# A nanobody against a GYD domain protein

Our starting design was a 126-residue nanobody, modelled with its three binding loops against a helical stretch of a GYD domain-containing protein from Planctomycetota. The target sequence may be just one domain of that protein. All structures and binding effects here were computed, not measured.

Target: MVRYLVLLKFTDQGIRNVADSIDRATAFRKAARDKGAEVEAHFWTLGAYDGVFILRAPDEATAAGLVLGLGHTASVSTNMLRAFDEAEFEEVLGHAT

Starting nanobody: EVQLLESGGGLVQAGDSLRLSCAASGRGFEEYAMGWFRQAPGKEREFVAAIAPTSLRTYYADSVKGRFTISRDNAKNTVYLQMNSLKPEDTAIYYCAASDDFDSGLIYRPSIYDYWGQGTQVTVSS

In silico complex, binder last:
């Protein structure tokens, strides 16, 4: 399982239809579960970004495909951050030397 | 995946009311956008009403607005169409539909719905 932090900004279309945002998120959570992934948390935010969710997926291709599918509605732009927990990051550090 | 079964159709007179039900089986009913469509003989399937999965916002065709009410009961996995002040023009087969996607600008299009019931006949005589 791999984890991503996905940062969201509304596009012009997304802000015009901002009332859809909660129901679009419901659709995405279902799409994620159907592919063996999970949205572990989702927040709508103020500031530089308009939202963030944490996606846990069986592999990187699944995560990327789900996020690309989210972009098809042209309602949000996305910025994916591969996230490592403490145990995973210890393994990463093993390669830094 | 969801399976849909409509009920409550029948023969009524103009001005009468009917309530259609659509029972869903399968997982995740509460996450589907639900819609009602209808098709009269020789006509294309047309949008009647839809209800969003989480916000529960409702959408209606102009021809039924003020007369029909869509609602859902997630505990019973059921969506309803209350049809009041029925007219002969409302005569059609009524289909329940479900979509695992949501877009308020496209919710009236049959193509966004992935799952369909077999339909229930509503006939309104003058």

Numbering is sequential along each chain, rather than following an antibody scheme. The nanobody's CDR1 lay by target T26, K30 and R33, while CDR2 gathered around target D23 and CDR3 reached from target D20 to K30. Every mutation was made in the nanobody, on the best design so far, which we call the current lead.

## Step 1: E31P/D100T/D103P

In CDR1, E31 lay against target T26 and K30 and formed a salt bridge with R33. In CDR3, D100 touched target K30 near the like-charged D34, and D103 sat near target D20.

By the model, the variant was far less likely to bind, and it had no reliable pose. Losing the salt bridge or constraining the loops with prolines may have outweighed any relief from repulsion.

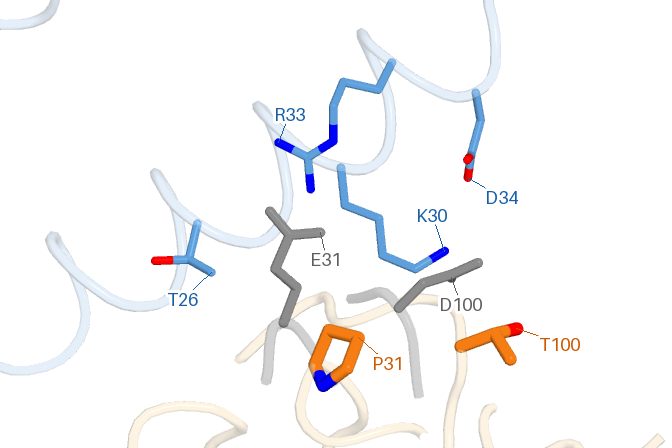
E31P and D100T, with old side chains in gray, new ones in orange, and target T26, K30, R33 and D34 in blue. These views use one predicted model apiece and draw its polar contacts as dashes; the text counts only contacts that most of the models share.

## Step 2: T54S/F102N

T54 in CDR2 touched target I22 and made hydrogen bonds to T26 and, through backbone, to D23. The ring of F102 in CDR3 rested on target D20 and D23.

The predicted effect was strongly negative, leaving the placement uncertain. Both mutations removed nonpolar surface, and either could have been responsible.

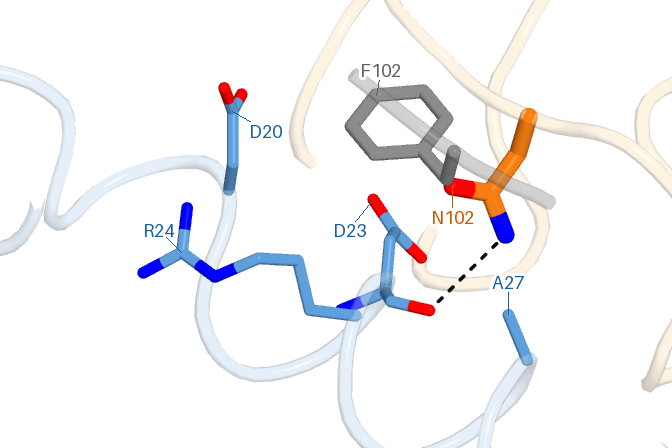
F102N beside target D20, D23, R24 and A27.

## Step 3: T54Q

Here T54, with its contacts to target I22, D23 and T26, changed alone.

The variant was predicted to bind more weakly and lacked a dependable pose. Glutamine can form hydrogen bonds, but it is longer and more flexible, so it probably could not reproduce threonine's close fit.

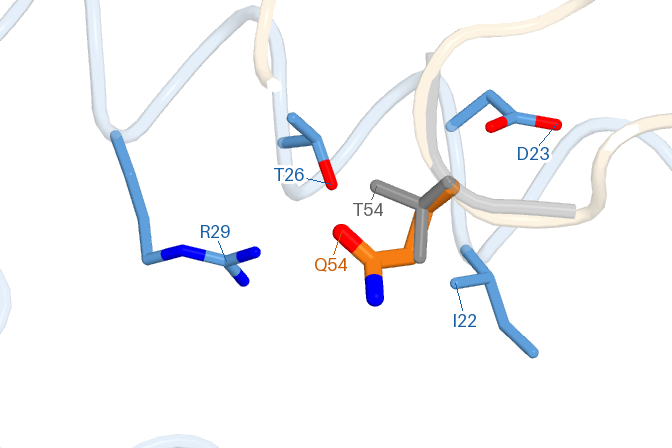
T54Q among target I22, D23, T26 and R29.

## Step 4: A33G/T54V

A33 in CDR1 had no lasting contact with the target. Valine kept the shape of T54, the partner of target I22, D23 and T26, but removed its hydroxyl.

Binding became much less likely by the model, with no clear pose. A lost hydrogen bond to T26 could explain this, although glycine may also have loosened CDR1.

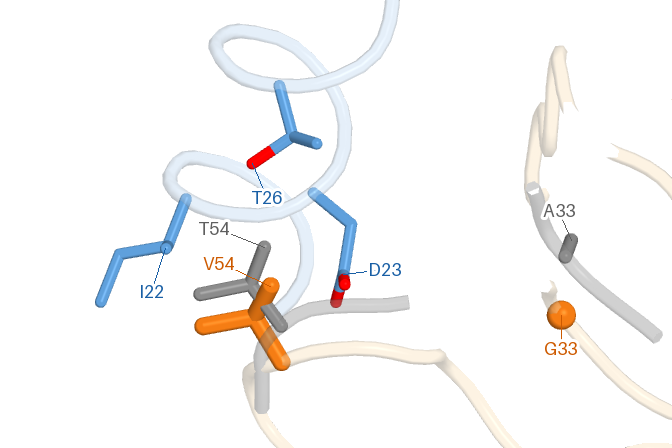
A33G and T54V, with target I22, D23 and T26.

## Step 5: P53A/F102K/D103R

P53 in CDR2 sat against target D23 and T26. F102 covered target D20 and D23, and D103 lay near D20.

This combination was predicted to bind far more weakly and could not be placed reliably. Positive charges might seem suited to those aspartates, but any attraction apparently failed to make up for the other changes, including the loss of the proline and aromatic rings.

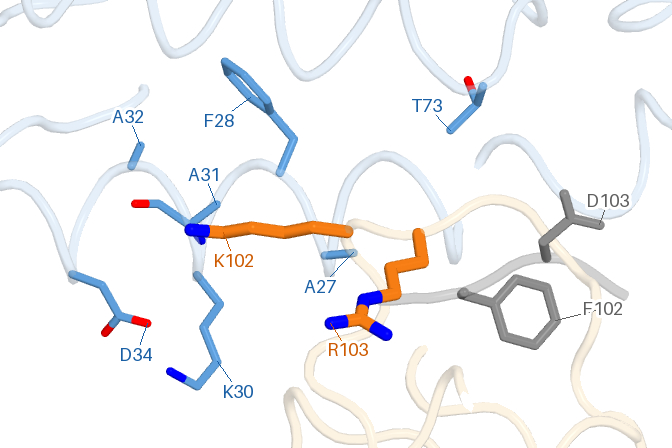
F102K and D103R overlaid on the earlier pose, near target A27, F28, K30 and D34.

## Step 6: E31D/F102N

E31, the salt-bridge partner of target R33, was shortened, while F102, over target D20 and D23, again became asparagine.

The model gave a large negative effect and no settled pose. Aspartate kept the charge but may have lacked the reach. However, F102N was shared with step 2 and might account for both results.

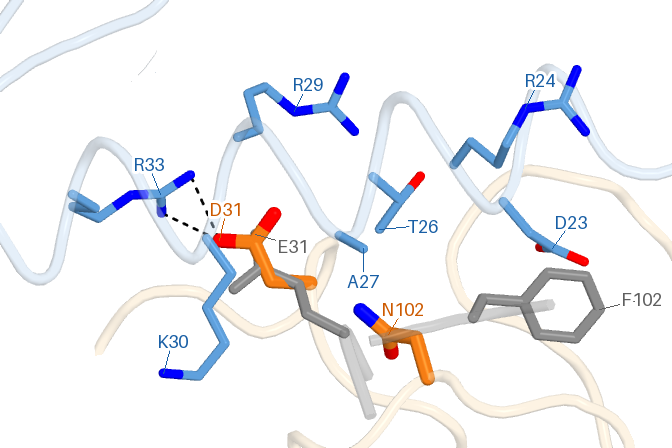
E31D and F102N, with target D23, R24, T26, K30 and R33.

## Step 7: E31N/R57Y/S104H

E31 paired with target R33, R57 in CDR2 touched target A19, and S104 in CDR3 hydrogen-bonded to target D20.

The variant was much less likely to bind, by the model, and its position was unresolved. Neutralizing E31 or putting a bulky ring in place of serine could each have disrupted a polar contact, though no mutation was isolated.

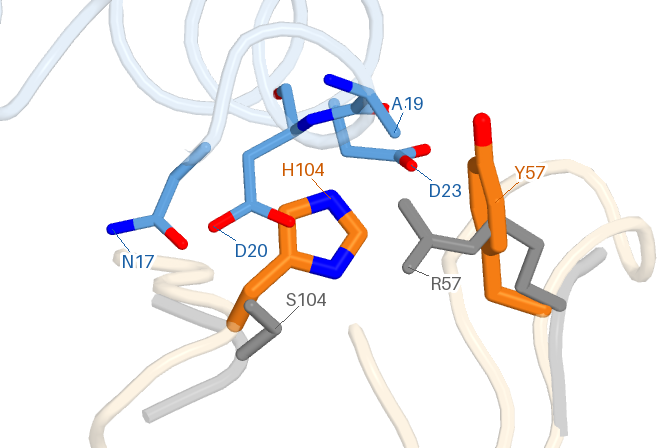
R57Y and S104H overlaid on the earlier pose, with target N17, A19, D20 and D23.

## Step 8: D100A/G105E

D100 touched target K30 with its negative charge close to D34. G105, further along CDR3, made no steady contact.

The pair was predicted to bind more tightly and became the current lead. A100 still touched K30, without the like charge near D34, while E105 lay against N17 in a target loop and hydrogen-bonded to it. Reduced repulsion, the new contact, or both may have helped.

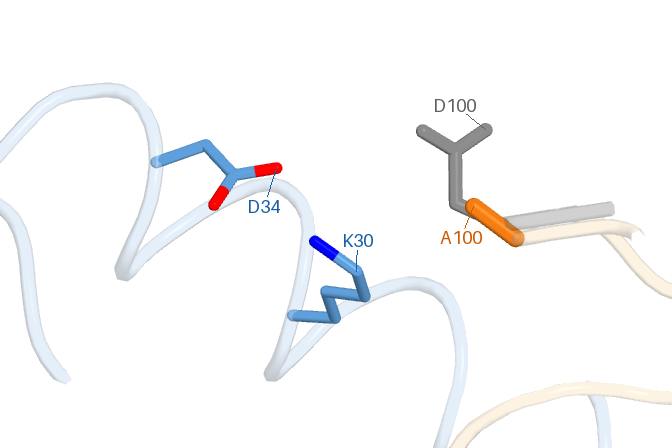
D100A beside target K30 and D34.

## Step 9: A52N

A52 in CDR2 only grazed target D23.

The predicted effect was negative, so we kept the current lead. Yet N52 pressed against D23 and hydrogen-bonded to it, so the contacts alone did not explain the result. Perhaps a larger side chain crowded an aspartate already engaged by its neighbours.

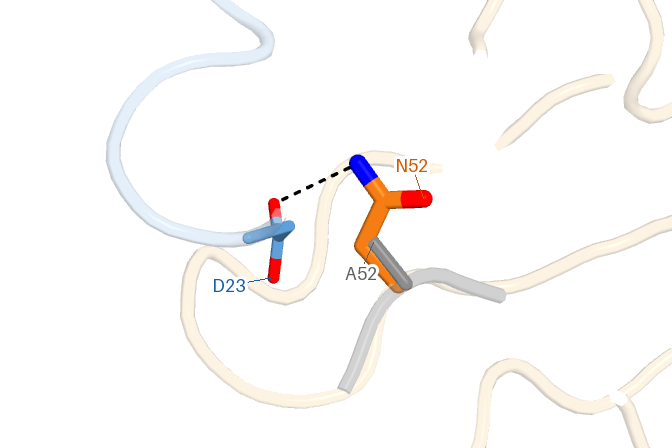
A52N next to target D23.

## Step 10: F102R

This time F102, resting on target D20 and D23, was the only residue changed.

Predicted binding was far weaker, and no trustworthy pose emerged. Arginine offered a complementary charge, which suggests that the ring's broad, flat surface mattered more here than charge pairing.

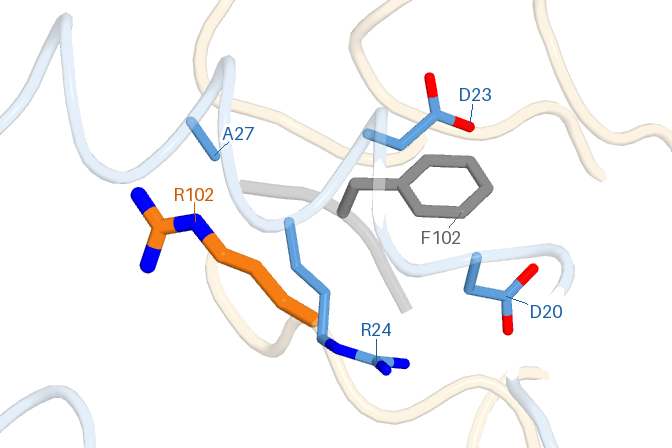
F102R with target D20, D23, R24 and A27.

## Step 11: F102I/S104D

F102 lay over target D20 and D23, while S104 hydrogen-bonded to D20.

By the model, the variant was far less likely to bind, and its pose was uncertain. Isoleucine was nonpolar but lacked the flat ring, and aspartate put a negative charge where target D20 had been met by a hydroxyl. Either could have hurt.

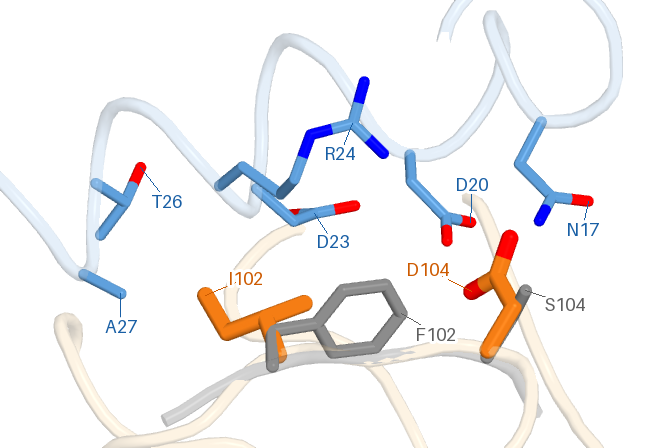
F102I and S104D overlaid on the earlier pose, with target N17, D20, D23 and R24.

## Step 12: D101S/L106K/I112F

All three positions were in CDR3. D101 brushed target A27, while L106 and I112 had no persistent target contact.

The predicted effect was positive, and all three mutations entered the current lead. S101 still only brushed A27, and neither K106 nor F112 gained a steady partner. The contacts offered no explanation, though loop shape or a less negative CDR3 may have contributed.

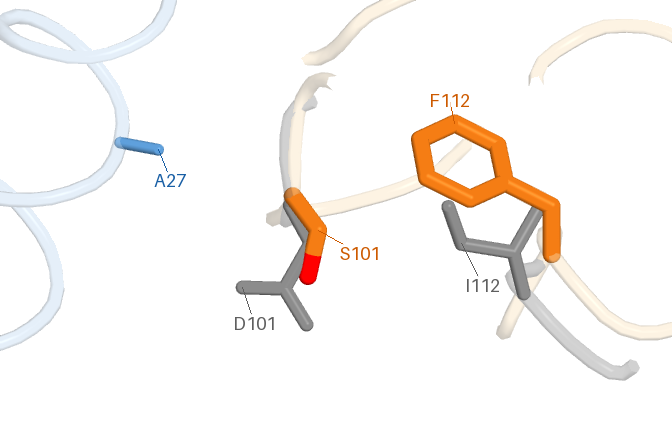
D101S and I112F, with target A27.

## Step 13: S55R/F102L

S55 in CDR2 made side-chain and backbone hydrogen bonds with target D23. F102 touched both D23 and D20.

The variant was predicted to bind much more weakly, with no convincing placement. Arginine may have been too long for serine's site, or leucine may have been a poor substitute for the aromatic ring.

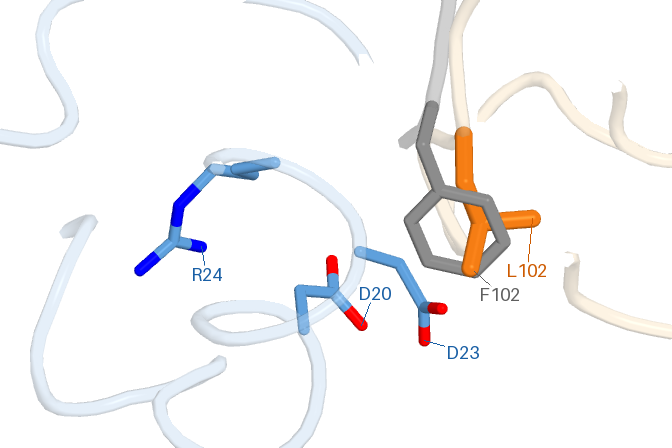
F102L overlaid on the earlier pose, beside target D20, D23 and R24.

## Step 14: A52T/P53F

A52 was just within reach of target D23, and P53 fitted against D23 and T26.

The predicted effect was large and negative, and the model found no dependable pose. Both replacements added bulk, which may have crowded the helix, and losing proline could also have reshaped CDR2.

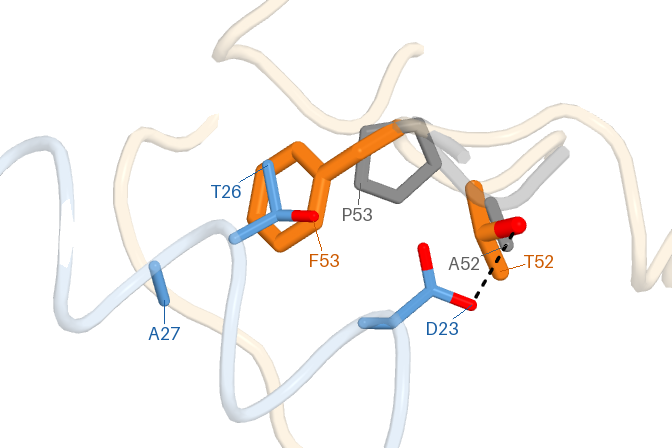
A52T and P53F, with target D23, T26 and A27.

## Step 15: E31T/A52K

In the current lead, E31 touched target T26 and paired with R33, while A52 lightly contacted target D23.

Binding was far less likely by the model, with the pose again unresolved. Threonine could not form the salt bridge, and lysine may have been too large despite its attraction to aspartate.

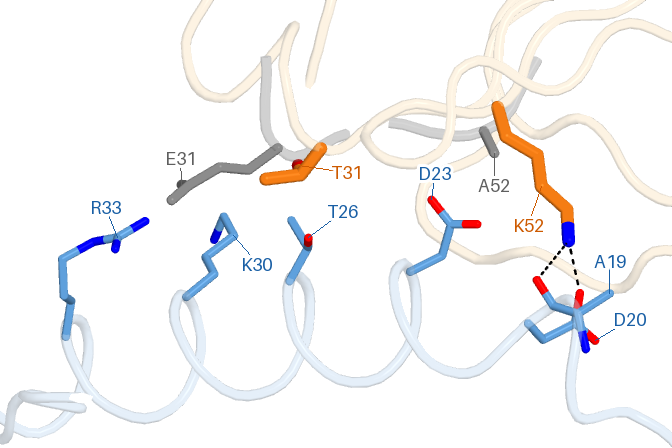
E31T and A52K, with target D20, D23, T26, K30 and R33.

## Step 16: S55T

S55, hydrogen-bonded to target D23, gained a methyl group.

This variant was predicted to bind more tightly and became the current lead. T55 kept the hydrogen bonds and now also nestled against target I22 and D23. The methyl probably improved the fit while leaving the hydroxyl free to serve as before.

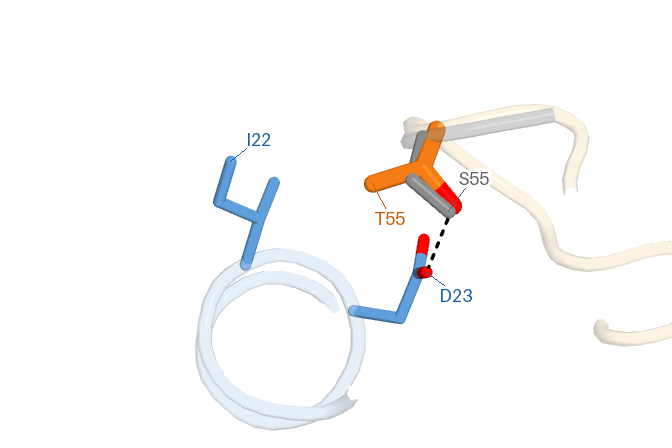
S55T beside target I22 and D23.

## The resulting design

The best design carried S55T/D100A/D101S/G105E/L106K/I112F. By the model, it was far more likely to bind than the starting nanobody, and its interface was predicted with confidence.

Final nanobody: EVQLLESGGGLVQAGDSLRLSCAASGRGFEEYAMGWFRQAPGKEREFVAAIAPTTLRTYYADSVKGRFTISRDNAKNTVYLQMNSLKPEDTAIYYCAASASFDSEKIYRPSFYDYWGQGTQVTVSS

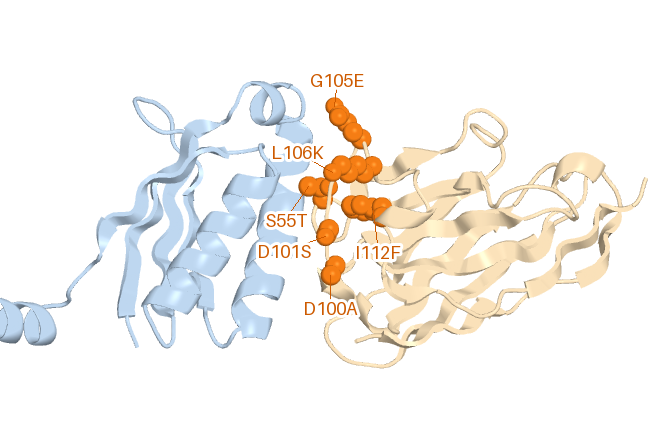
The whole final complex, with the target in pale blue, the nanobody in pale orange, and side chains that differ from the start as orange spheres.

## What this target wants

The predictions favored a close fit around target I22, D23 and T26, supplied by nanobody P53 and the compact, hydroxyl-bearing T54 and T55, with a small alanine at 52. They also favored phenylalanine at nanobody position 102, over target D20 and D23. Every variant that replaced it fared far worse, although only arginine was tested alone.

Around this core, the favored design kept E31 paired with target R33, Y32 against target K30, and S104 hydrogen-bonded to target D20. The evidence for E31 and S104 came only from combined mutations, and Y32 was never varied. A small, neutral residue at 100 near target D34 and a glutamate at 105 reaching target N17 were favored as a pair, as was the trio S101, K106 and F112.

The predictions argued against lengthening nanobody residues 52 or 54, and against trading the ring at 102 for a positive charge simply because the target was acidic there. An added hydrogen bond did not guarantee a predicted gain, and every step that improved the design preserved the existing core.